# Side-chain preferences of a minibinder against a Streptomyces single-stranded DNA-binding protein

The target is a single-stranded DNA-binding protein from Streptomyces, a member of the family that coats exposed DNA during replication and repair.

Target sequence: MVGETVVTVVGNLTDDPEIRTTPSGDAVTHFTVASTPRTFDRQSNEWRDADTLFLRCSAWRQTAEHVARSLARGTRVIVQGRLHQRTYENKEGEKRTVIELEALEVGPSLRYADAAVGRISHSGAPGGTLFDTASSTPDETRGDLDGEKSAPRSPTHPF

The site consists mainly of β-strands, which offer backbone hydrogen-bonding groups and a mixture of nonpolar and charged side chains. An 89-residue minibinder meets them with a short N-terminal strand and two helices.

Starting binder sequence: QPIEFDLSGKADLEPQGRKMIRHMAHIVRQQQITDPEQIFSLIRLLIKAMAPSLKKNPKKARMALKGLGEFVAEEDKDRYRREMGALLQ

Backbone model:
Amino acid sequence: MVGETVVTVVGNLTDDPEIRTTPSGDAVTHFTVASTPRTFDRQSNEWRDADTLFLRCSAWRQTAEHVARSLARGTRVIVQGRLHQRTYENKEGEKRTVIELEALEVGPSLRYADAAVGRISHSGAPGGTLFDTASSTPDETRGDLDGEKSAPRSPTHPF
Amino acid sequence: QPIEFDLSGKADLEPQGRKMIRHMAHIVRQQQITDPEQIFSLIRLLIKAMAPSLKKNPKKARMALKGLGEFVAEEDKDRYRREMGALLQ
């Protein structure tokens, strides 16, 4: 058995991420990254944009929620994930196969923009399950659990 | 414009084969992939994506395998032909 294909793609979102909840209650988001590398053209002896690669990405659970809250059309991102293929039928009943990237890590690129990292209170689960055990109103996020209470950002918005 | 292939049987297979090779080149270049196992894994993924159409058209399958084979090192070419041939049987 050969290893999985893990790649890292850098590019811009073509649209705002779409977030959904699966029947099992998991959050999932899809977004497309447009990546246009520059290649050296030996005939013209200059750098040129190659064809744009459009790669549909998915992210799950809390990563999906963070993506949907944090990223928008045009945001330059870095996405590391597993490539896989999926077969589906379009609206005309025609079978299609698409190569998608299941995200392991997603982040904004800071090459051309600043970012503000916000801490998210752990107030709800993805998929619309609210706590009957609502004792979880403490101001905790996944990041707060490692003792970063002296983090530089005070409690304002994530950017 | 995701990396997408038409399996309906109506699409001309030759432009889709060229698209496979273009996407392979893009990924290999962007990721600077040199590990033979990663090369094989990526080729396998692309071949599987088109397998239903390639199985129906042996001439186009041979063309696609030849084009993708240019990413495979010479010492791995026999293995490449065996493994990808098995995917298309």

All structures here are models, and the effects on binding are computed estimates that no experiment has tested. Each variant makes one substitution in the best design so far and is compared with that design.

## Helix 1 and the N-terminal segment

H23F, in the binder's first helix, gives higher predicted affinity. The histidine rests against target L53 alone, whereas phenylalanine also reaches target L83 and I99. Elsewhere, binder F5 gains contact with target I99 and binder A49 with target Q85, while binder R22 loses its packing against target D51. A nonpolar ring probably suits the cluster of aliphatic side chains better than a polar imidazole does. The substitution is carried forward.

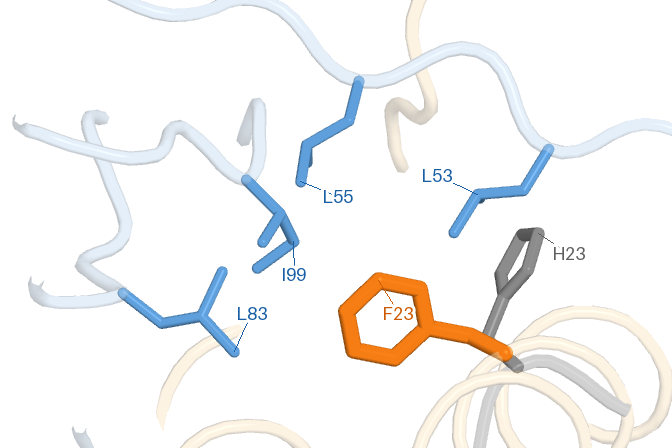
H23F beside target L53, L55, L83 and I99, with the old side chain in gray, the new one in orange and target residues in blue. In every panel, a dashed line is a polar contact in that particular model; the description keeps to bonds found in a majority of the models.

I3L, in the loop preceding the binder's strand, leaves predicted affinity essentially unchanged. Isoleucine lies against target L53 and I99 and forms backbone hydrogen bonds with target F54 and I99. Leucine retains only the interactions with I99, and a few contacts shift elsewhere. A new hydrogen bond from the backbone of binder A49 to target Q85 may offset part of the loss. The design keeps I3.

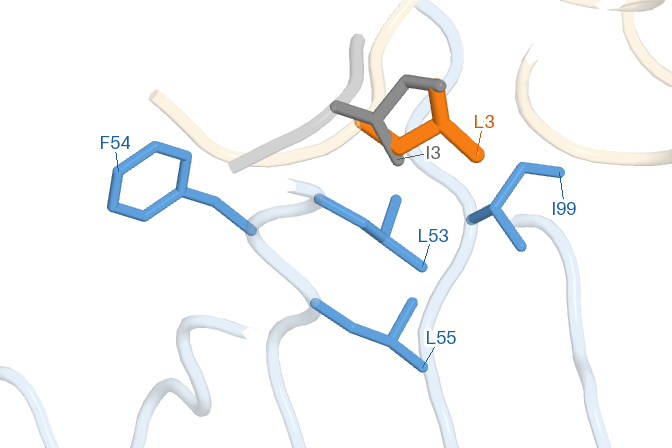
I3L with target L53, F54, L55 and I99.

With D6I, on the binder's strand, computed binding goes down. Aspartate forms a salt bridge with target R96. Isoleucine still touches that arginine and also reaches target E94, but it cannot pair with either charge. Charge complementarity seems to matter more here than added nonpolar surface, and D6 stays.

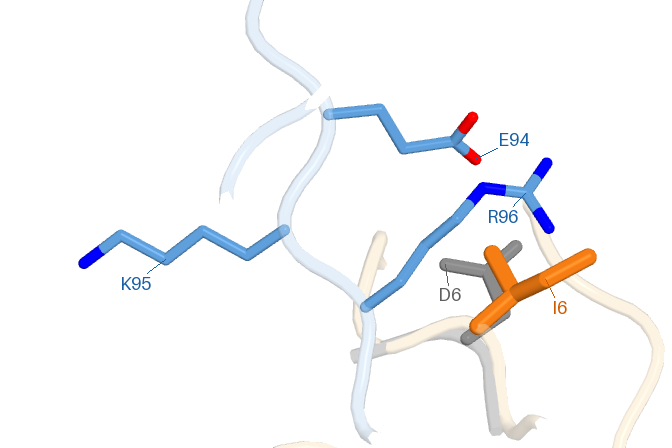
D6I with target E94, K95 and R96.

## Helix 2 and the target's N-terminal loop

S41A, in the second helix, brings a predicted gain. The serine hydrogen-bonds to target T5, whereas alanine gives up that bond and sits against target E4. This exchange does not readily explain the result. Alanine's greater helix propensity may contribute, and a hydrogen bond that competes with water can be worth little. A41 joins F23 in the best design so far.

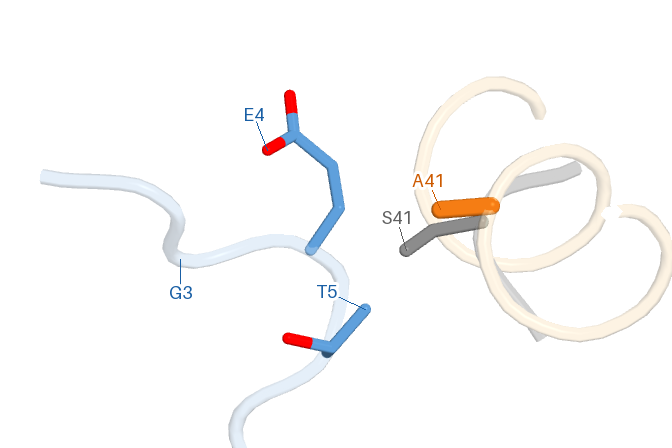
S41A with target G3, E4 and T5.

## The paired strands and the nonpolar patch

Predicted affinity decreases with E4F on the binder's strand. The glutamate hydrogen-bonds to target Y88, forms a salt bridge with target R96 and contacts target V98. Phenylalanine does none of this and only grazes target I99. Neighboring binder I3 also loses its backbone bond and packing with I99, which suggests that the glutamate's polar contacts help hold the segment in place. The glutamate is retained.

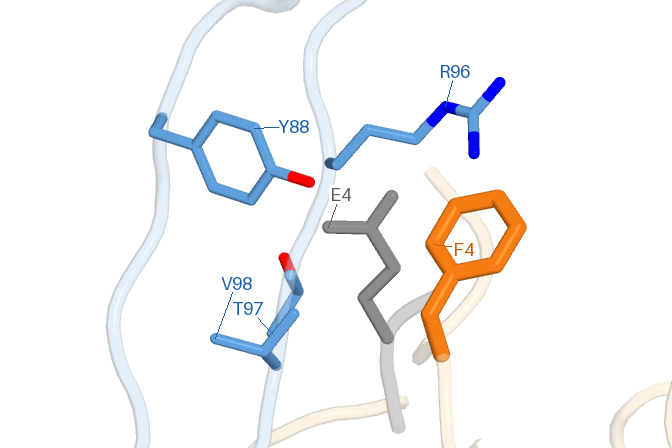
Binder substitution E4F with target Y88, R96, T97 and V98.

F23R, in helix 1, causes a large predicted loss. Phenylalanine lies among target L53, L83 and I99, but the arginine variant cannot be placed reliably on the target, so its contacts are unknown. The cost of burying a charge among nonpolar side chains is a plausible cause, consistent with the earlier preference for phenylalanine over histidine. F23 remains.

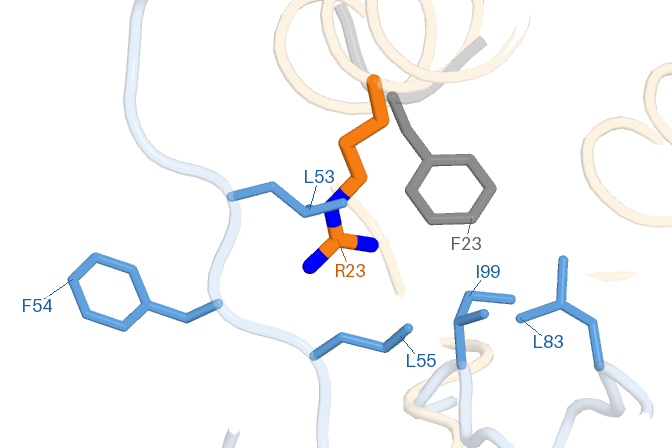
F23R, with the variant overlaid on the earlier design's pose, beside target L53, F54, L55, L83 and I99.

Computed binding goes down sharply with F5D, in the middle of the binder's strand. Phenylalanine contacts target I99 while its backbone pairs with target T97, whereas aspartate makes no lasting contact with the target. The backbone bond from binder I3 to target I99 and the salt bridge from binder E4 to target R96 disappear too. Binder L7 now touches target I99 and binder S8 touches target R96, suggesting that the segment slips without its hydrophobic anchor. The variant is set aside.

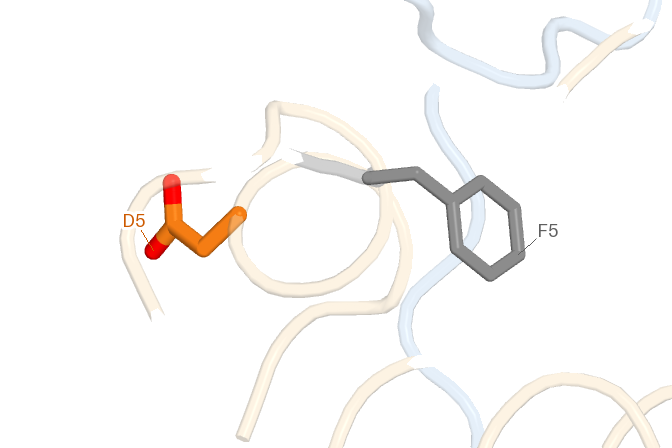
F5D, with the old binder overlaid on the new pose and no target residue near enough to be drawn.

For L42F, in helix 2, predicted affinity is much lower. Leucine makes only glancing contact with target V7 and L83. Phenylalanine presses against target T5 and L83, and its backbone hydrogen-bonds to T5. However, binder E4 loses its salt bridge with target R96, binder Q38 its bond to the backbone of target V6, and binder L45 its contact with target Q85. The larger ring may gain its local contacts by displacing other parts of the binder. L42 is kept.

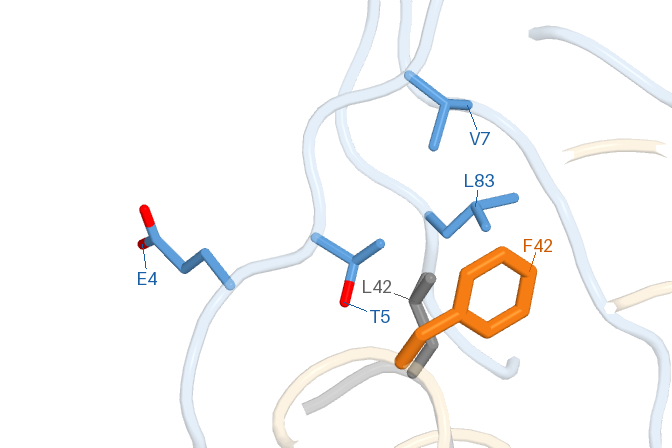
L42F with target E4, T5, V7 and L83.

D6P, back on the binder's strand, gives a predicted loss. The salt bridge to target R96 vanishes, and proline merely brushes target K95 and R96. Binder P2 also parts from target R56, and binder A49 from target T97. Proline's restricted backbone may distort the strand, but the lost charge pair is the explanation that covers both D6P and D6I. Aspartate again stays.

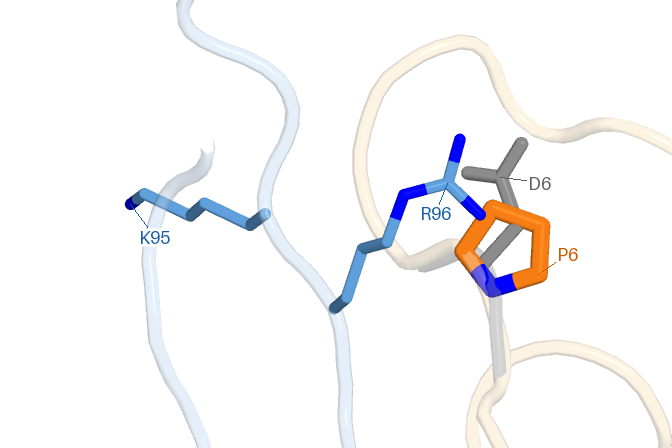
D6P with target K95 and R96.

## The end of helix 1 and the loop after the strand

Predicted affinity increases with Q31N, near the end of helix 1. Both amides contact target V7 and T8 and hydrogen-bond to the backbone of T8. Nearby, binder Q30 gains contact with target V9, while binder Q38 loses its bond to the backbone of target V6. Asparagine is one methylene shorter and may let the helix settle closer, although the contacts do not establish this. N31 is carried forward with F23 and A41.

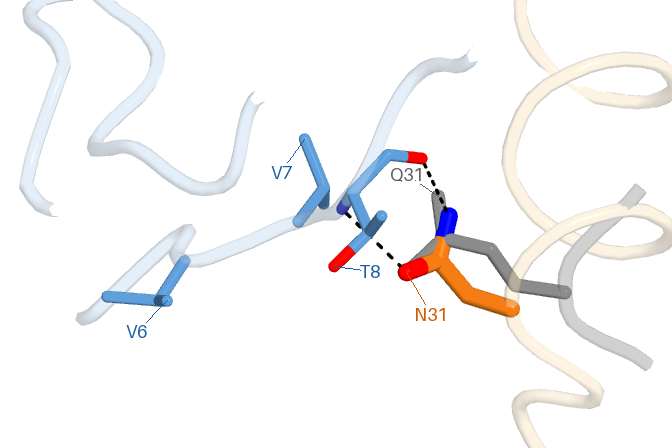
Q31N with target V6, V7 and T8.

L7H, in the loop after the binder's strand, has little effect on computed binding. Both residues touch target K95 and pair with its backbone. Histidine adds contact with target R96 and a hydrogen bond to target T97, while binder Q30 loses contact with target V9. The shared backbone bond may be this position's main contribution, and leucine is retained.

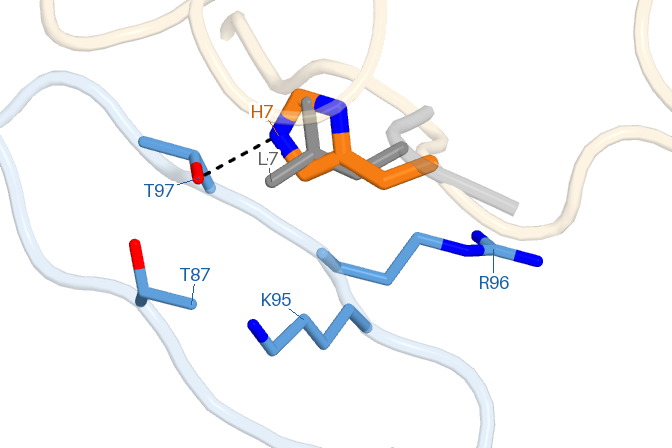
L7H with target T87, K95, R96 and T97.

With Q30E, in helix 1, predicted affinity is about the same. Glutamate, like glutamine, lies against target V9 and hydrogen-bonds to the backbone of target V10. Elsewhere, binder E4 loses packing against target R96. The new charge finds no salt-bridge partner and appears simply to be tolerated. The best design so far keeps Q30.

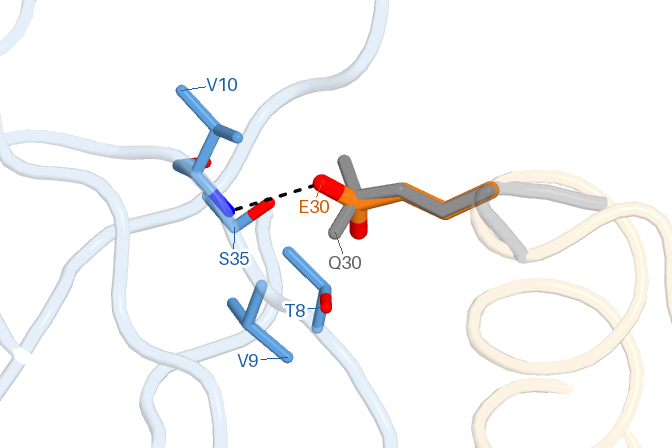
Q30E with target T8, V9, V10 and S35.

## The helices against the target's sheet

L45Y, in helix 2, lowers predicted affinity. Leucine lies across target L83, H84 and Q85. Tyrosine preserves these contacts, extends to target I99 and hydrogen-bonds to the backbone of H84, so the contacts do not account for the loss. Crowding or the cost of desolvating the hydroxyl may outweigh the additions. L45 stays.

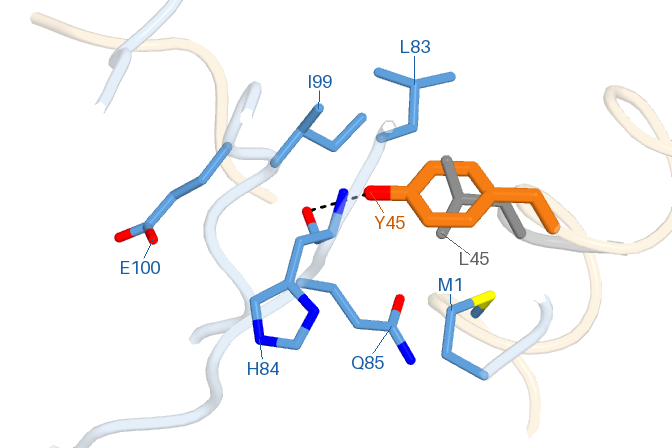
L45Y with target M1, L83, H84, Q85, I99 and E100.

Computed binding holds roughly steady with E37P, also in helix 2. Neither residue makes a persistent contact with the target, which probably explains why so different a side chain is tolerated. The substitution is not adopted.

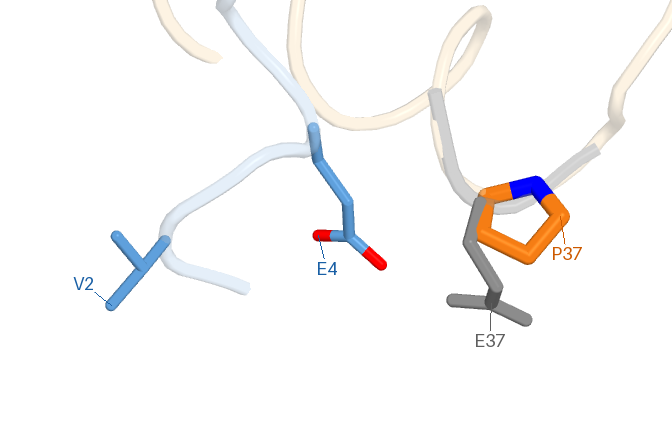
E37P with target V2 and E4.

N31M, in helix 1, produces a large predicted loss. Methionine still contacts target V7 and T8, but the hydrogen bond to the T8 backbone is gone. Binder Q38 regains its bond to the backbone of target V6, without making up the difference. Since glutamine and asparagine both bond to T8, an amide that satisfies this backbone group appears important. N31 remains.

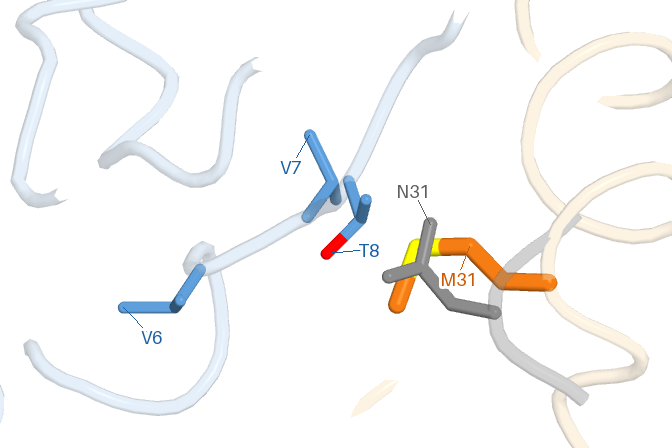
N31M with target V6, V7 and T8.

## The interface as a whole

The best design overall is H23F/S41A/Q31N. Its predicted affinity is much higher than that of the starting binder, and its interface is modeled with confidence.

Final binder sequence: QPIEFDLSGKADLEPQGRKMIRFMAHIVRQNQITDPEQIFALIRLLIKAMAPSLKKNPKKARMALKGLGEFVAEEDKDRYRREMGALLQ

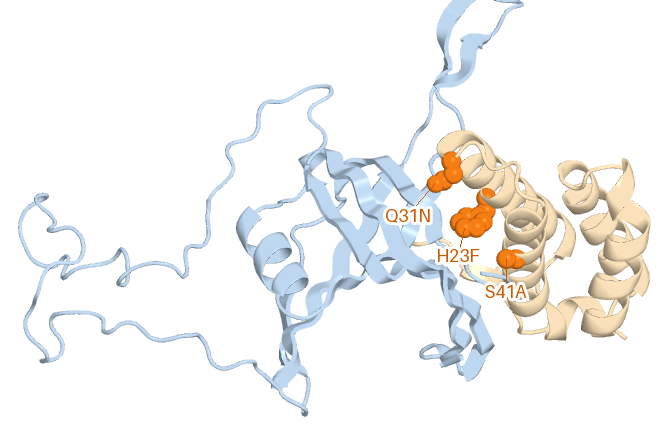
The whole final complex, with the target in pale blue, the binder in pale orange and the side chains changed by H23F/S41A/Q31N as orange spheres.

The predictions favor a binder whose N-terminal segment pairs with the backbone of target K95, T97 and I99. Along that segment, they favor acidic residues at binder positions 4 and 6 to meet target R96, alternating with hydrophobic residues at positions 3 and 5 to cover target I99. In helix 1, they favor a nonpolar ring at position 23 against target L53, L83 and I99, and a short amide at position 31 bonded to the backbone of target T8. In helix 2, alanine is preferred at position 41 and leucine at positions 42 and 45. Binder positions 3, 7, 30 and 37 each tolerate the one alternative tried.

The changes to avoid, on these predictions, are a charge at binder position 5 or 23, removal of the acid at 4 or 6, loss of the amide at 31, and aromatic bulk at 42 or 45, even where the larger side chain adds contacts.